# Interface mutations in a nanobody designed against a Shewanella DUF2057 protein

The binder covers a surface of the Shewanella DUF2057 domain-containing protein that combines a patch of β-strands, a methionine-rich helix and the short tail that follows it. The binder is a 115-residue nanobody (VHH). All structures here are computed rather than measured, so every effect on binding should be read as a prediction.

Target sequence: MKTFIKSFVITAGLLLSSLASAATINLPEQLGLQAVNGERDITKPLMLPKGDHLLELRFAEMYASNADDSGQWLRSGPLYLPLSVGDEQLLTLTLPKLYSYDEARRFLKAPKATLSRDGKSDGQVILLDHAAMMAKMAAAH

Starting binder sequence: QLQLVESGGGLVQAGGSMRLSCAASRNIVTYVMGWHRQAPGKQRELVAKILSGNTLYADSVKGRFTISRDNTKNTVYLQMNSLKVEDTAVYYCAAGRFTGDLDYWGQGTQVTVSS

Numbering is sequential along each chain and follows no antibody scheme. In the starting model, the binder's CDR1 loop lies against target N37 and strand residues D52, H53 and L54. CDR2 meets the target helix around M133 and M137, while CDR3 reaches from the strands to the target's terminal H141. Each design is made from, and compared with, the best one so far, called the incumbent.

## CDR3 and its neighbors

Design 1 combines S52R, G100A and L102D, and in simulations of the complex it is predicted to bind less favorably than the incumbent. Binder S52 and G100 only graze the target, whereas L102 rests against target A140 and H141. Replacing that leucine with a carboxylate may forfeit nonpolar contact, but the variant cannot be placed reliably, so its contacts are unknown.

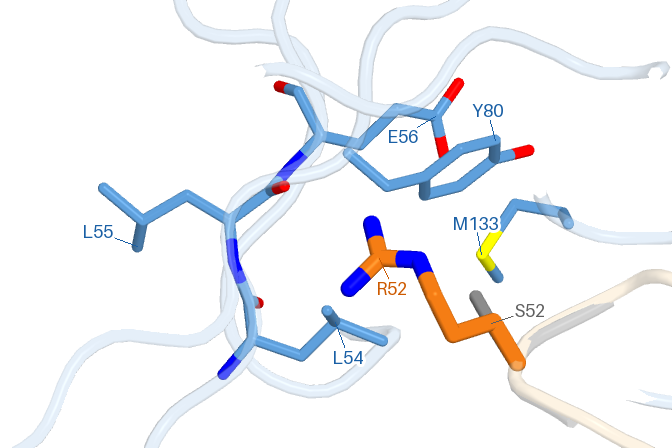
S52R near target L54, Y80 and M133, with the variant laid onto the earlier pose, the old side chain in gray, the new one in orange and target residues in blue. Throughout, dashed lines are the polar contacts of just the one model drawn; a bond that most other predictions lack is treated as absent in the text.

Design 2, with F98Y, T99W and D101T, is predicted to bind less tightly than the incumbent. Binder F98 sits among target P82, L128, M133 and K136, T99 brushes K136, and D101 hydrogen-bonds to the backbone of target H141. No dependable pose emerges. A hydroxyl may be unwelcome in the largely nonpolar site around position 98, although the other mutations could equally be responsible.

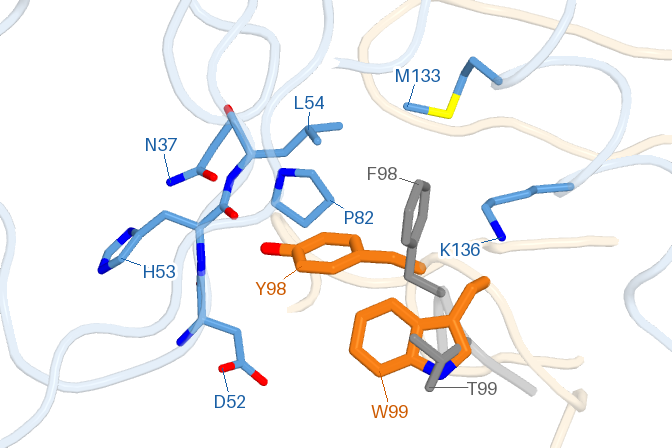
F98Y and T99W, with target residues including P82, M133 and K136.

Carrying R97V and F98A, design 3 is greatly impaired in predicted binding. Valine cannot reproduce the salt bridge from binder R97 to target D52, and alanine lacks the ring that spans the target's strands and helix. Removing both plausibly leaves CDR3 unanchored, and the variant's position is uncertain.

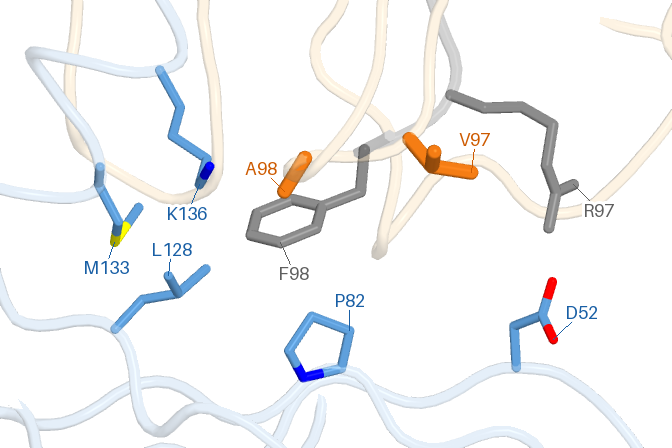
F98A and R97V beside target D52, P82, L128, M133 and K136.

Design 4 introduces T30N, R97G and F98Q, and its modeled binding is far less favorable. Binder T30 originally lies along target D52, H53 and L54, but the new contacts cannot be assigned. As in design 3, the charge at 97 and the ring at 98 disappear together, suggesting that at least one matters.

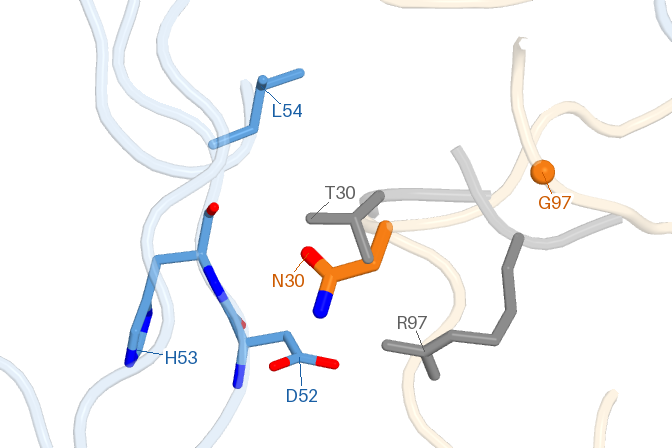
T30N and R97G near target D52, H53 and L54, with the variant superimposed on the earlier pose.

## CDR1 at the strands and CDR2 at the helix

Design 5, with T30R, V32L and L56W, is expected to bind much less tightly than the incumbent. Binder V32 has no persistent contact, while L56 lies against target M134, M137 and A138. All three replacements are larger and might crowd the interface or the binder's own loops, though there is no trustworthy pose to confirm this.

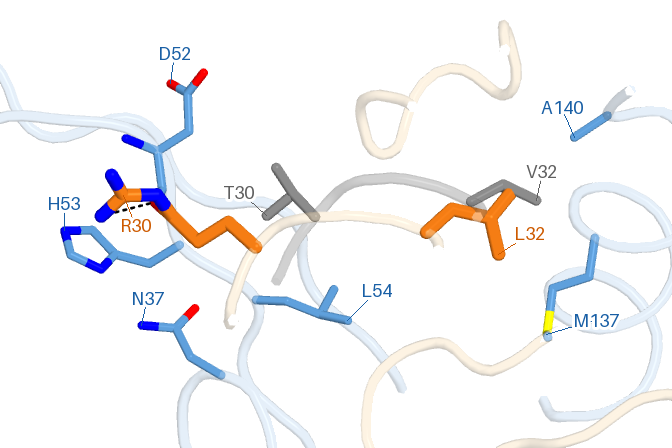
T30R and V32L with target N37, D52, H53, L54, M137 and A140.

With V29A, L56N and L102K, design 6 is severely impaired in modeled binding. The mutations shorten the binder side chain that touches target N37 and put polar groups where leucines meet the helix and tail. Lost hydrophobic contact is a reasonable inference, although the complex is poorly defined.

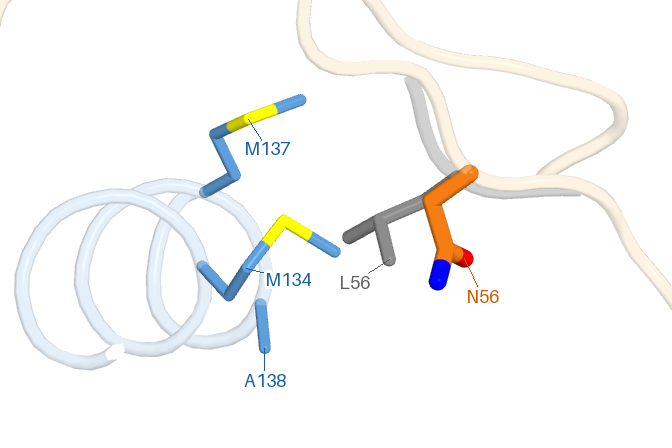
L56N against target M134, M137 and A138, with the variant laid onto the earlier pose.

Design 7 combines V29K, N54S and L56R, and its computed binding is far less favorable. In the incumbent, binder N54 hydrogen-bonds to target Y80 and H130 and touches M137. Serine has less reach, and the other mutations put positive charges in place of nonpolar contacts. Either change may contribute, but no reliable arrangement is found.

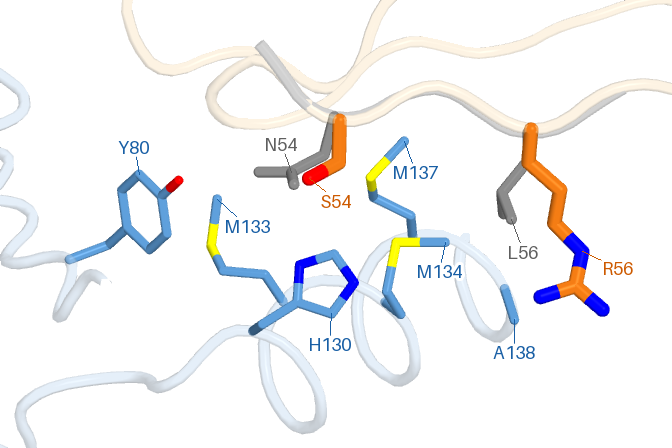
L56R and N54S near target Y80, H130, M134 and M137, with the variant overlaid on the earlier pose.

Design 8, with T30Q, N54L and F98W, is predicted to bind far more tightly and becomes the incumbent. Binder Q30 reaches the backbone of target H53 and L83 with hydrogen bonds and lies against D52 and P82. Binder L54 trades the asparagine's hydrogen bonds for packing against target H130, M133 and M134. W98 retains target P82, L128 and K136, though not M133.

Nearby, binder N27 gains a hydrogen bond to the target D52 backbone, and V29 gains contact with D52 and H53. A long amide seems to suit the strands' available backbone groups, and leucine the methionine-rich helix. All three mutations are carried forward, with their separate contributions unresolved.

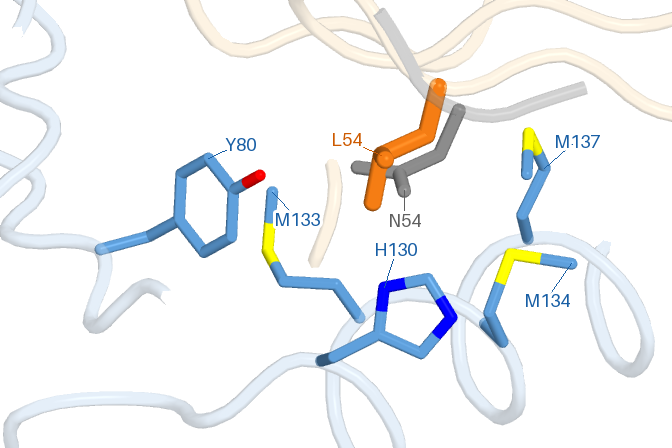
N54L among target Y80, H130, M133, M134 and M137.

## The helix face and the tail

Carrying L56G, G100H and D101S, design 9 is greatly impaired in predicted binding relative to the new incumbent. Glycine removes the side chain covering target M134, M137 and A138, histidine adds bulk near target A140, and serine replaces a hydrogen-bond partner of target H141. The pose is uncertain, but uncovering the helix is a plausible cost.

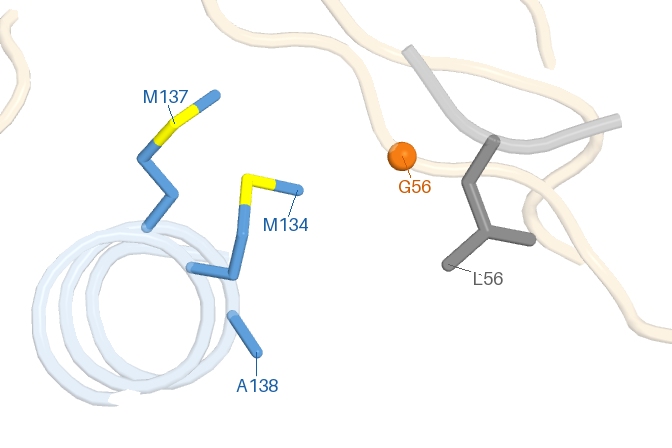
L56G beside target M134, M137 and A138.

Design 10 introduces L51F, L54F and L102N, and in the modeled complex binds far less favorably. Binder position 51 leaves target M133 and M137 for target L54, binder F54 spreads across target Y80 and the helix, and N102 loses the leucine's hold on the tail. The binder shifts, and despite new hydrogen bonds elsewhere, N27 and V29 lose their recently gained strand contacts. The two rings together may not fit the incumbent's pose.

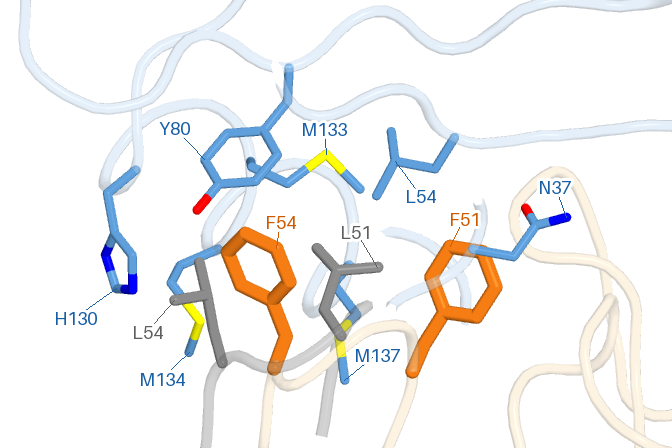
L54F and L51F, with target residues including L54, Y80, H130, M133 and M137.

Design 11, with L56I and D101G, is predicted to bind more tightly, and both mutations are kept. Binder I56 holds target M134 and M137 but not A138, while G101 gives up the hydrogen bond to target H141. That histidine instead hydrogen-bonds with binder V32 and H36 and rests against K49. Binder L102 loses its packing against the tail, and K49 its packing against target M137. Glycine may let the tail settle differently, although its effect cannot be separated from the isoleucine's.

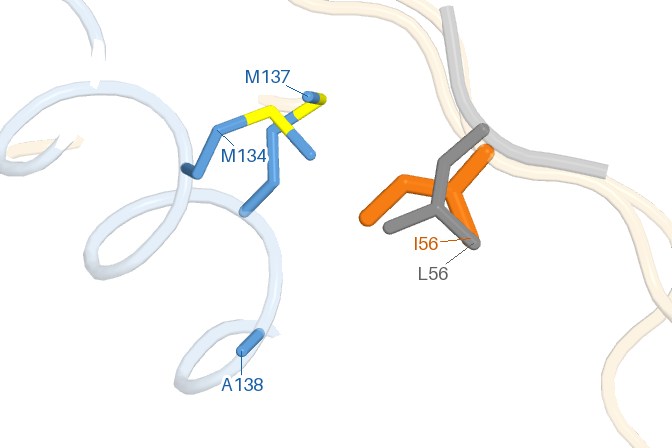
L56I beside target M134, M137 and A138.

## The junction of strands and helix

With Q30N, L54V and W98F, design 12 is strongly impaired in computed binding. Binder F98 keeps the tryptophan's partners, and V54 keeps target Y80, H130 and M137 while losing M133. N30 only skims the strands, without the glutamine's hydrogen bonds, and binder N27 and V29 release target D52. The amide at 30 may now be too short, though all three side chains shrink together.

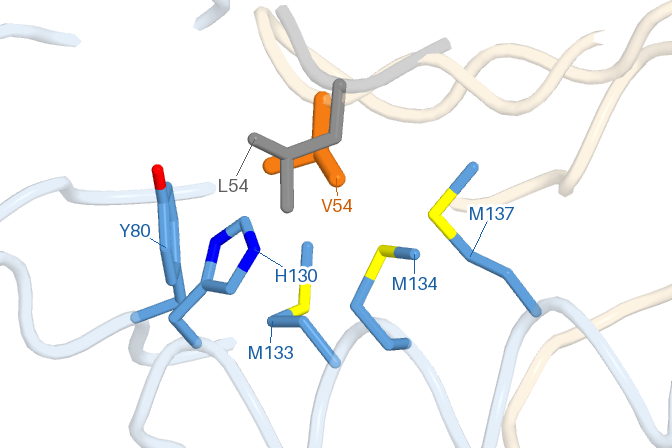
L54V among target Y80, H130, M133, M134 and M137.

Design 13 combines N27S, L51V and D103S, and is predicted to bind far less favorably. The serines lose the hydrogen bonds that binder N27 and D103 make to the backbone of target D52 and H141, respectively. V51 touches target M137 but no longer M133. The pose shifts and CDR1 loses further strand contacts, suggesting that the shorter side chains together cannot hold the binder in register.

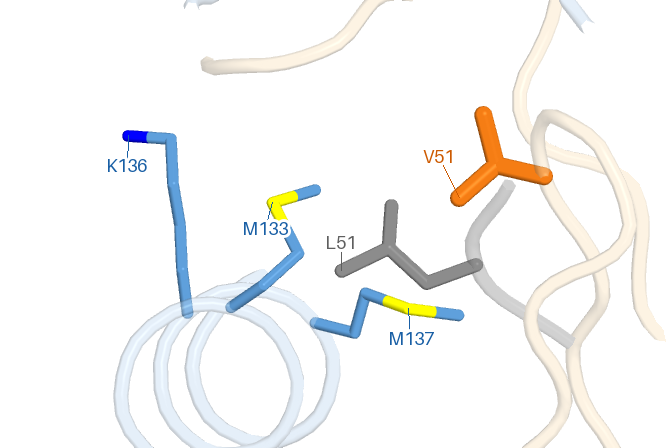
L51V near target M133, K136 and M137.

Design 14, with K49F and L54M, is expected to bind much less tightly. Binder K49 donates hydrogen bonds to the backbone of target M137 and A140, at the helix end where free carbonyls typically welcome a positive charge. Phenylalanine cannot do this, whereas methionine preserves the nonpolar character of position 54. K49F is therefore the likelier cause, but it is not tested alone and the variant has no reliable pose.

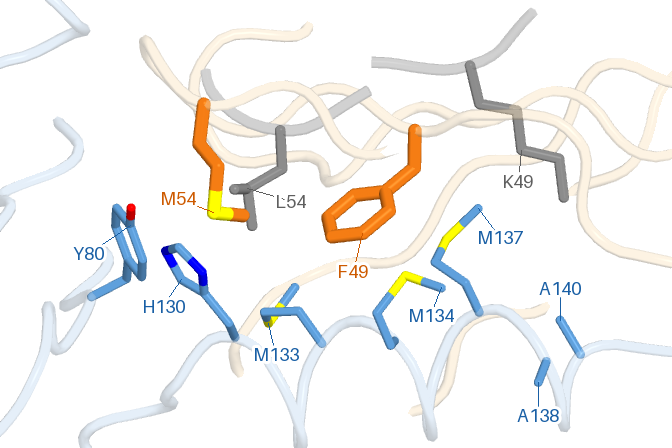
L54M and K49F, with target residues including Y80, H130, M137 and A140.

Carrying L51F, T99D and D103N, design 15 is improved in predicted binding and becomes the incumbent. Binder F51 keeps target M133 and M137 and adds target L54, linking helix and strand, while binder K49 regains packing against M137. Position 99 has no lasting contact before or after, and N103 stays against target H141 without the former hydrogen bond. The ring's wider reach may explain the gain, but L51F also appears in design 10, so any benefit seems to depend on the accompanying residues.

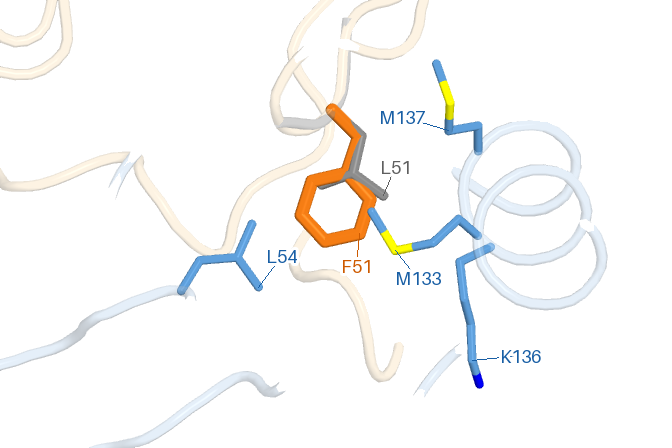
L51F with target L54, M133, K136 and M137.

## Around target D52 and H141

Design 16 introduces R26P and G34E, and its modeled binding is far less favorable than the incumbent's. Proline removes a salt bridge from binder R26 to target D52, while E34 forms a hydrogen bond to target H141, which glycine only grazes. The pose shifts, giving binder Q30 and V32 new contacts but pulling N27 and V29 off the strand. The additions apparently do not compensate for the disturbance around D52.

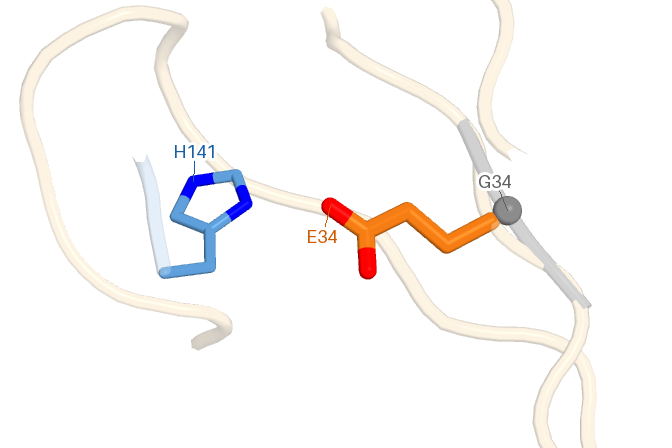
G34E and target H141, with the old binder laid onto the new pose.

Design 17, with A95D, R97N and W98V, is predicted to bind far less tightly. Binder N97 loses the salt bridge to target D52, and V98 contacts target K136 but no longer P82 or L128. Target H141 gains hydrogen bonds from the backbone of binder D95 and G96 while losing its packing with K49. As in designs 3 and 4, the result points to the arginine and adjacent aromatic ring as an important pair.

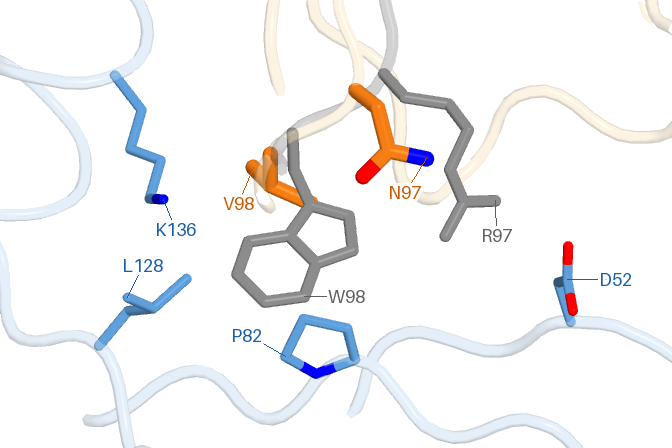
W98V and R97N beside target D52, P82, L128 and K136.

## The complete interface

Design 15 is the best overall and is predicted to bind far better than the starting nanobody, with a confidently modeled interface. It carries T30Q, L51F, N54L, L56I, F98W, T99D, D101G and D103N.

Final binder sequence: QLQLVESGGGLVQAGGSMRLSCAASRNIVQYVMGWHRQAPGKQRELVAKIFSGLTIYADSVKGRFTISRDNTKNTVYLQMNSLKVEDTAVYYCAAGRWDGGLNYWGQGTQVTVSS

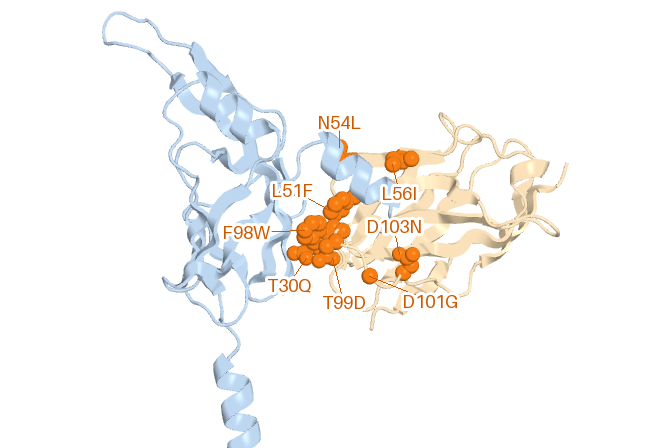
The whole final complex, with the target in pale blue, the binder in pale orange and side chains that differ from the start as orange spheres.

At the strands, the predictions favor polar groups with sufficient reach: binder R26 and R97 pair with target D52, while N27 and Q30 hydrogen-bond to the target backbone. Between strands and helix they favor aromatic side chains, binder F51 and W98, and along the methionine-rich face they favor the medium-sized aliphatic L54 and I56 of the binder. At the helix end and tail, they favor binder K49 as a donor to backbone carbonyls, with room for target H141 to lie against binder V32 and H36.

Because every design changes several residues, these preferences are inferred from combinations. The predictions disfavor removing the charge at binder position 97 together with the ring at 98, and placing glycine, polar or very bulky residues at 56. They also disfavor combinations that put asparagine at 30, valine at 51 or phenylalanine at 49, and those that gain new contacts at the expense of CDR1's hold on target D52 and H53.